Nanobody design against a stress responsive A/B barrel domain

The starting design was a 116-residue nanobody for which no reliable placement on the target could be modelled. The target was the stress responsive A/B barrel domain from Cyclonatronum.

Target: MKQSMILHSVYFYFKTDTPEEIFEQQRERIFELNNQLSVVQLTFAGPPAGIERDVVDNSYGMSLHMLFQDEADLNTYQQHELHQKFVADFKPYWTSIKVYDTSV

Starting nanobody: QVQLQESGGGLVQAGGSLRLSCAASGNISSVGYYGWYRQAPGKEREFVAGIFGEQINYADSVKGRFTISRDNAKNTVYLQMNSLKPEDTAVYYCAAVDFIKITSYWGQGTQVTVSS

Predicted complex (target, then binder):
């Protein structure tokens, strides 16, 4: 049985005038999710690198990238109360998010 | 093509130690993540430990007892398993992820058996 891992990528777009400390607080909370939820095997999070090319979208404010063994583990993460608290605390600052789940 | 070969498994008494090795070969220049996974009979495969650069993660069940490390010169990843318990009995698999080709590779597995 072929089994692919999932690279879960989320790009957060922030409201105008979001306080600067919110970006750092959100980034810290993303790494706390990694530390507290063992289904998360790898985490990266940060702002756009700012590279200027026609195809590069620099309009988001922060992205996260997490590796999961499979969809069941991703679902466990998404349904966990710590994840729900993260969303509740930071969603008021977002205008939108974009989610890409890549099979690896 | 990437090949992963696990070694170091075997039979050990509870409380003992083993060190597993995962030798990576082939076109590995864009492989960034290595992980250890295990599957006991009748159970689903589970994550044990993973390493990417300086970032290391462990399953709760092995924290404090298992240590993942890598030797870049030998293209080998290790899992040092201390204070082994019968519930650690499983086939242990090494996996790698190539983030440029967006694919994963798996070894054949090595059996670890911990007797009480």
């Amino acid at each position: 049985m072929k089994q692919s891992m999932i690279l879960h990528s989320v790009y957060f777009y922030f409201k105008t005038d979001t306080p600067e400390e919110i970006f750092e607080q959100q980034r810290e909370r993303i790494f706390e999710l990694n530390n507290q939820l063992s289904v998360v095997q790898l985490t990266f999070a940060g702002p756009p690198a700012g590279i200027e090319r026609d195809v590069v979208d620099n309009s988001y404010g922060m992205s996260l990238h997490m590796l999961f063994q499979d969809e069941a583990d991703l679902n466990t993460y998404q349904q966990h109360e710590l994840h729900q608290k993260f969303v509740a605390d930071f969603k008021p600052y977002w205008t939108s998010i974009k989610v890409y789940d890549t099979s690896v | 093509q990437v090949q992963l070969q696990e070694s170091g498994g075997g039979l050990v008494q509870a409380g003992g130690s083993l060190r597993l090795s995962c030798a990576a070969s082939g076109n590995i220049s864009s492989v960034g993540y290595y992980g250890w996974y295990r599957q006991a009979p009748g159970k689903e495969r589970e994550f044990v430990a993973g390493i990417f650069g300086e970032q290391i993660n462990y399953a709760d069940s092995v924290k404090g007892r298992f240590t993942i490390s890598r030797d870049n010169a030998k293209n080998t990843v290790y899992l040092q398993m201390n204070s082994l318990k019968p519930e650690d009995t499983a086939v242990y698999y090494c996996a790698a992820v190539d983030f440029i080709k967006i694919t994963s590779y798996w070894g054949q597995g090595t059996q670890v058996t911990v007797s009480s």

Every structure and outcome here was computed, and none was measured at the bench. Numbering runs sequentially along each chain, without an antibody scheme, and residues belong to the nanobody unless assigned to the target. Each trial was compared with the baseline, the best design up to that point.

Trial 1. F52→G + F99→S removed aromatic rings from CDR2 and CDR3, neither with known contacts. The variant was predicted to bind worse and was dropped. It too lacked a dependable pose, so contacts could not explain the result.

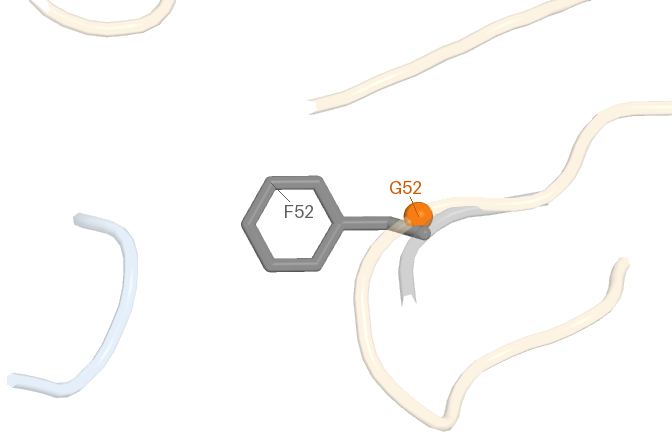
F52→G, with the old binder laid onto the new pose and no target residue near enough to draw; close-ups show old side chains in gray, new ones in orange and target residues in blue. Dashes in these pictures mark polar contacts in a single prediction; the text goes by what most predictions agree on, which may be fewer bonds.

Trial 2. N57→W put a large ring in place of a small CDR2 amide whose partners were unknown. Predicted binding was worse, and the starting design remained the baseline. The placement was still uncertain, leaving the cause open.

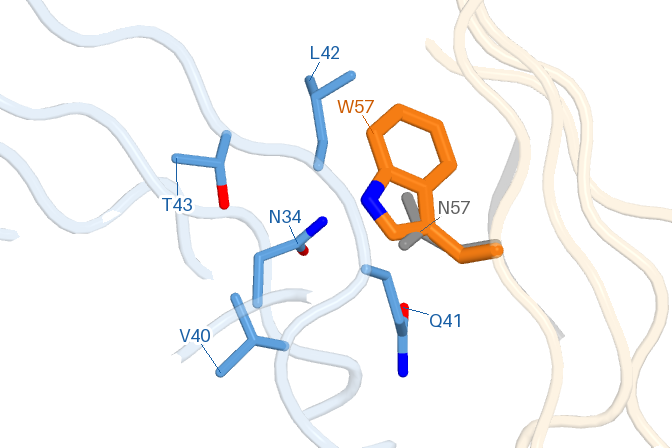
N57→W beside target N34, V40, Q41, L42 and T43.

Trial 3. Y33→F + I102→L removed a hydroxyl in CDR1 and shifted a side-chain branch in CDR3, where no contacts had been established. This pair was predicted to bind better and became the baseline. A credible pose appeared, with F33 against Q41, L42 and L67 on the target's strands and L102 against target V104. A plain ring may suit that largely nonpolar patch, though neither substitution was tested alone.

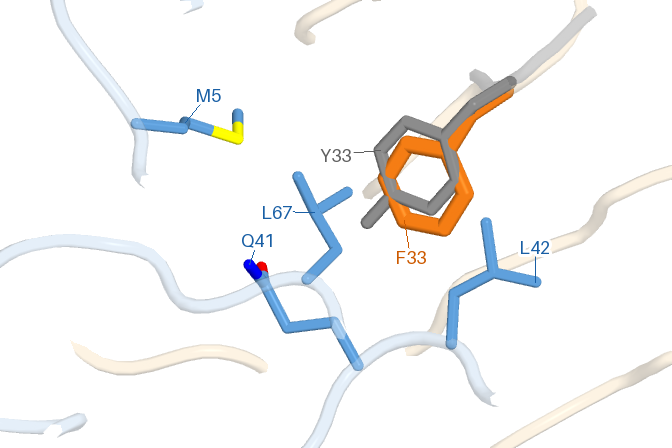
Y33→F with target M5, Q41, L42 and L67.

Trial 4. F52→L + L102→V shrank two side chains: F52 had rested on target L42 and F44, and L102 on target V104. The prediction was for far worse binding, so both were discarded. The pose became unreliable, perhaps because the smaller residues covered these hydrophobic surfaces less fully.

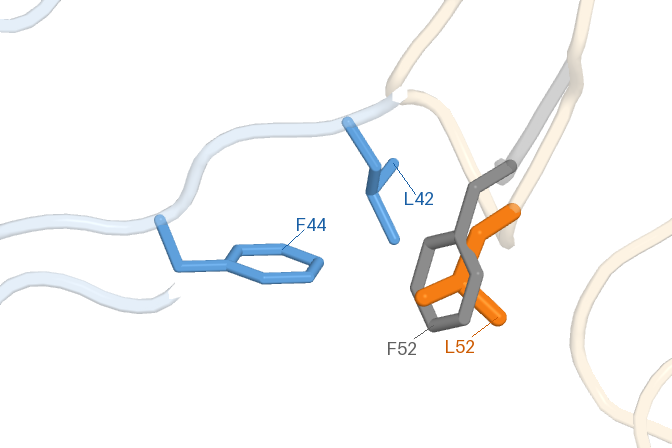
F52→L near target L42 and F44.

Trial 5. F33→W + Q55→M + T103→R touched all three CDRs. F33 had lain against target Q41, L42 and L67, Q55 had met target L42 and hydrogen-bonded to the backbone of target T43, and T103 had grazed target V104. The trio was predicted to bind far worse and was set aside. No clear placement survived. Tryptophan may have crowded its site, and methionine's side chain could not replace the hydrogen bond.

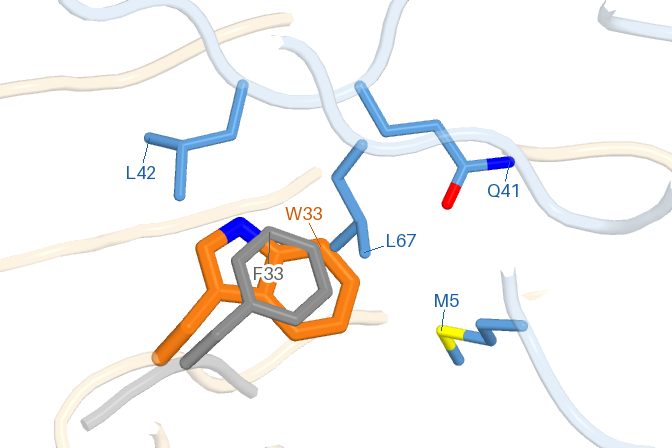
F33→W among target M5, Q41, L42 and L67.

Trial 6. N57→K replaced a residue that had hydrogen-bonded to target N34 and to the backbone of target Q41, which it also leaned on. Predicted binding improved, and lysine was carried forward. It hydrogen-bonded to the backbone of target N34, L37 and V40, while S104 gained contact with target M5. Carbonyls are often exposed where a helix gives way to a loop, as here, and lysine's long reach and positive tip probably suited them.

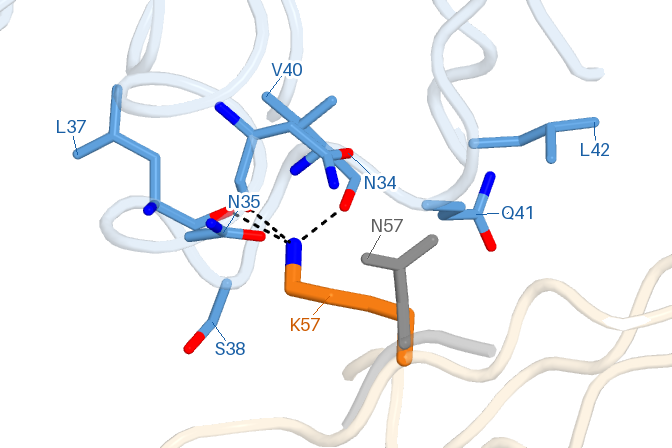
N57→K with target N34, L37, V40 and their neighbors.

Trial 7. K57→L exchanged that backbone-bonding amine for a hydrocarbon. On its own, this substitution was predicted to bind far worse, and lysine stayed. The pose was no longer trustworthy. Leucine's side chain donates no hydrogen bonds, which likely left the target's carbonyls without a partner.

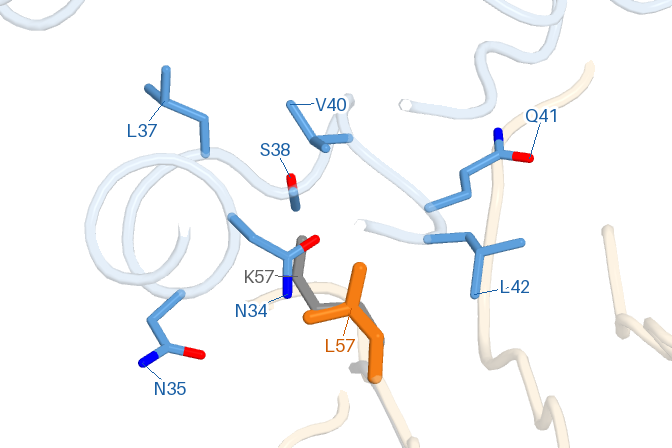
K57→L beside target N34, L37, V40 and their neighbors.

Trial 8. F52→Y + Q55→R + A59→R all fell in CDR2. F52 had covered target L42 and F44, Q55 had engaged target L42 and the T43 backbone, and A59 had just brushed target S38. Together they were predicted to bind better and formed the new baseline. Y52 kept the ring's contacts, R55 kept the backbone bond while trading target L42 for F44, and R59 settled against target S38. S104 also gained a hydrogen bond to the backbone of target Q3. The longer arginines may have widened the interface, but no substitution could be credited individually.

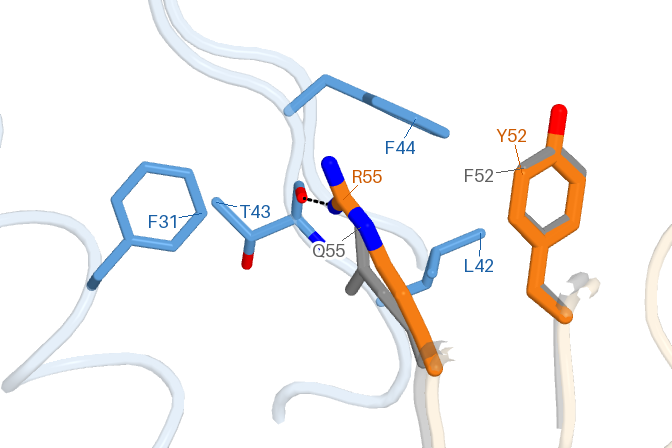
Q55→R and F52→Y with target F31, L42, T43 and F44.

Trial 9. R59→L + V97→I + S104→N altered R59's contact with target S38 and two CDR3 residues. V97 had touched target M5 and V104, while S104 had touched target M5 and hydrogen-bonded to the backbone of target Q3 and V104. Far worse binding was predicted, and the baseline held. The variant had no settled pose, possibly because there was little room for larger residues near the target's chain ends.

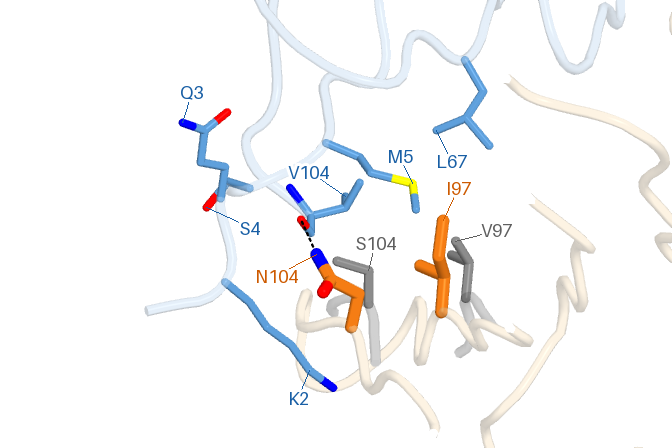
S104→N and V97→I near target Q3, M5, V104 and their neighbors.

Trial 10. S30→T + I56→L + T103→I changed a residue in each CDR. The first two had no persistent target contact, and T103 by now hydrogen-bonded to target K2. The combination was predicted to bind better, so all three were kept. T30 and L56 still had no steady partners, and I103 only skimmed target V104. Elsewhere, K57 gained contact with target Q41 and F99 with target L67. The benefit may have been indirect, through a small shift in the loops.

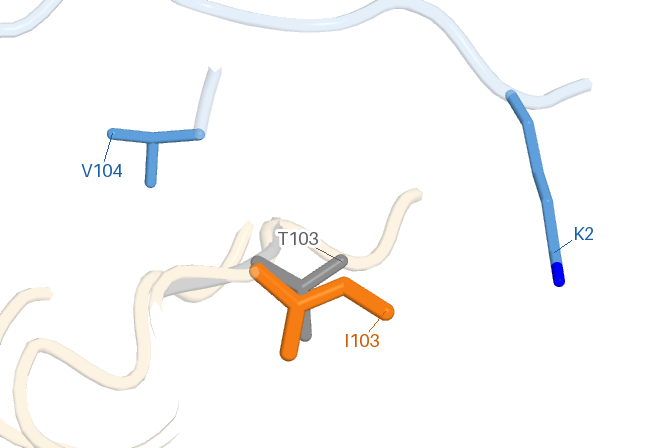
T103→I with target K2 and V104.

Trial 11. K57→F + R59→Q + V97→F replaced the lysine bonded to the target backbone, the arginine on target S38 and the valine on target M5. This set was predicted to bind far worse and was rejected. It could not be placed reliably. Losing lysine's hydrogen bonds was a plausible cause, given trial 7, although the other substitutions may have contributed.

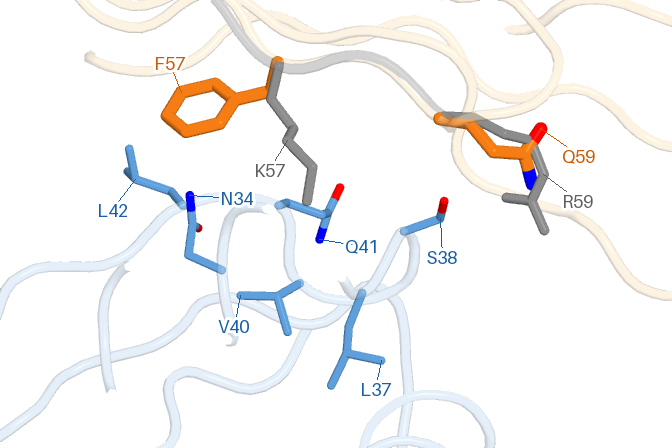
K57→F and R59→Q, laid onto the earlier design's pose, near target N34, L37, S38, V40 and Q41.

Trial 12. F33→Y + R59→A + I103→E restored two starting residues and added an acid. F33 had contacted target Q41, L42 and L67, R59 target S38, and I103, faintly, target V104. Predicted binding was far worse, and nothing was retained. Y33 hydrogen-bonded to target Q41 and kept the two leucine contacts, while A59 and E103 hardly reached their partners. Framework residues R45 and W106 lost hydrogen bonds to target Q3, which may have outweighed the new bond.

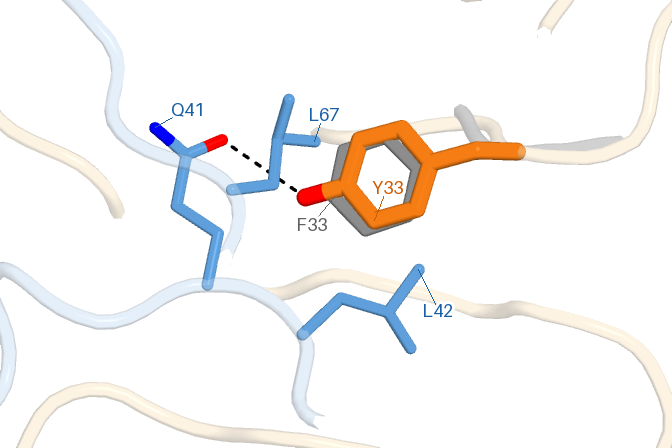
F33→Y with target Q41, L42 and L67.

Trial 13. S29→G + I100→V + I103→S trimmed two residues without lasting target contacts and one at the fringe of target V104. The variant was predicted to bind about as well, and the baseline stood. Contacts were essentially unchanged, suggesting that these side chains contributed little.

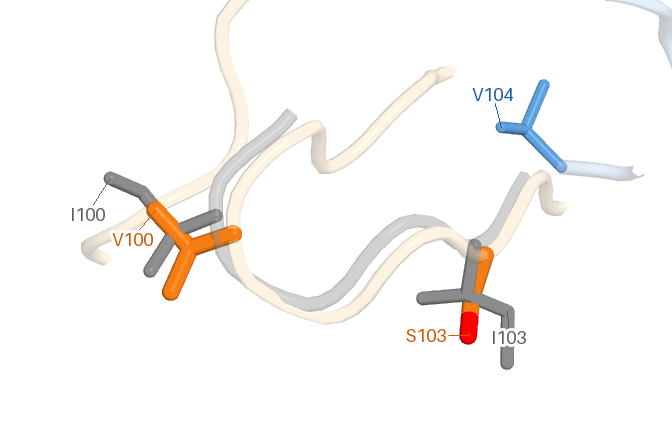
I103→S and I100→V with target V104.

Trial 14. F33→R + Y52→H + L102→F replaced the residues lying on target Q41, L42 and L67, on target L42 and F44, and on target V104, respectively. The prediction was far worse binding, and the set was dropped. R33 hydrogen-bonded to target Q41 but lost target L42, H52 kept both partners, and F102 added target T102. S104 lost contact with target M5. Polar residues at 33 and 52 probably suited the hydrophobic patch poorly.

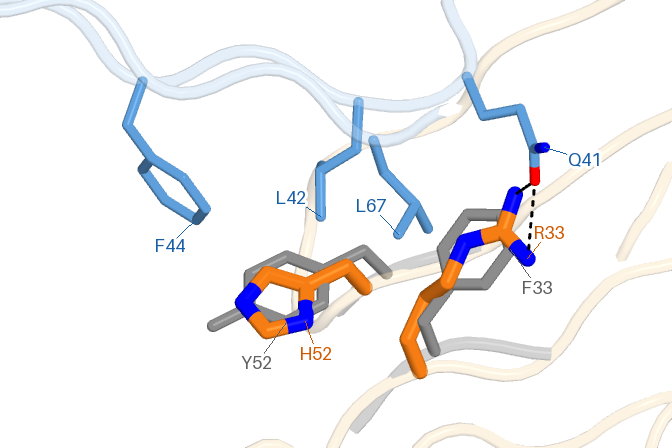
F33→R and Y52→H with target Q41, L42, F44 and L67.

Trial 15. Y52→E swapped the ring over target L42 and F44 for an acid. It was predicted to bind far worse, so tyrosine remained. E52 still touched both residues, though K57 lost contact with target Q41. A carboxylate likely pays heavily for giving up water against a nonpolar surface, even when it keeps the same neighbors.

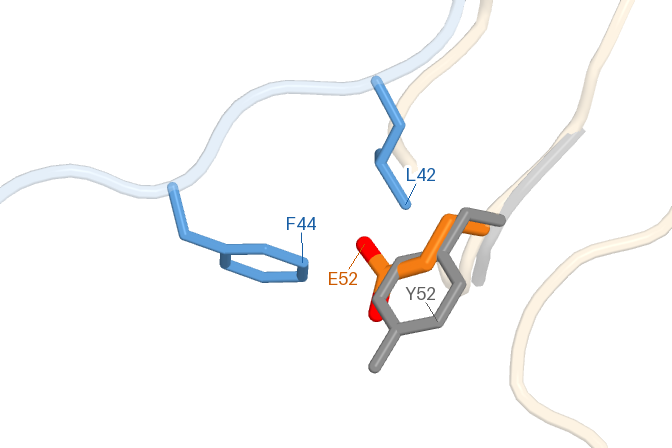
Y52→E against target L42 and F44.

Trial 16. Y52→L + K57→Y + V97→F changed the ring on target L42 and F44, the backbone-bonding lysine and the valine on target M5. Binding was predicted to be far worse, and the baseline was unchanged. No convincing pose emerged. The loss of both ring and amine fitted earlier trials, but their effects could not be separated from that of F97.

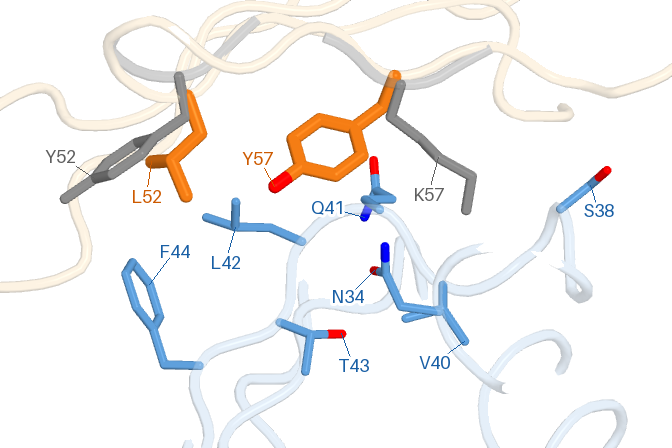
K57→Y and Y52→L, laid onto the earlier design's pose, near target N34, V40, L42 and F44.

The best design overall came from trial 10. It had a confidently modelled interface and was predicted to bind far better than the start, carrying S30→T + Y33→F + F52→Y + Q55→R + I56→L + N57→K + A59→R + I102→L + T103→I.

Final nanobody: QVQLQESGGGLVQAGGSLRLSCAASGNISTVGFYGWYRQAPGKEREFVAGIYGERLKYRDSVKGRFTISRDNAKNTVYLQMNSLKPEDTAVYYCAAVDFIKLISYWGQGTQVTVSS

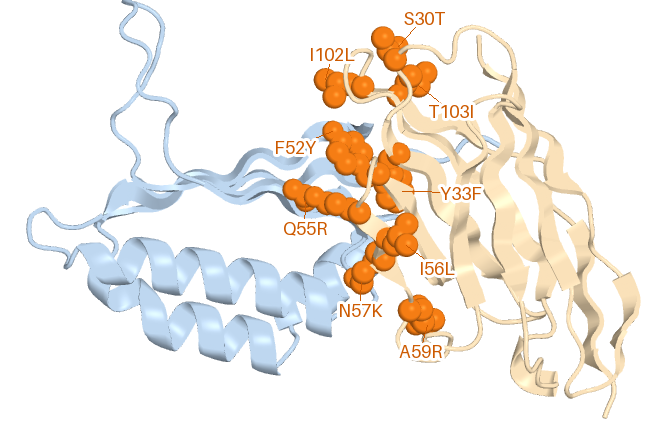
The final complex, with the target in pale blue, the binder in pale orange and side chains that differ from the start as orange spheres.

For this target, the predictions favored aromatic cover of the strand residues L42, F44 and L67, supplied by the nanobody's F33, F99 and tyrosine or phenylalanine at 52. They favored lysine at 57, bonding to the backbone of target N34, L37 and V40. With less certainty, since these arrived in groups, they favored arginine at 55 and 59 and leucine at 102. V97 and S104 remained compact beside target M5, and framework residues Y37, R45, F47 and W106 added contacts around target Q3, M5, Q41 and Q69. Positions 29, 100 and 103 tolerated smaller side chains.

The clearest things to avoid were an acid at 52 and a hydrophobic or aromatic residue at 57. Replacing F33, putting leucine at 52, or enlarging 97 or 104 also accompanied far worse predicted binding, though always alongside other substitutions.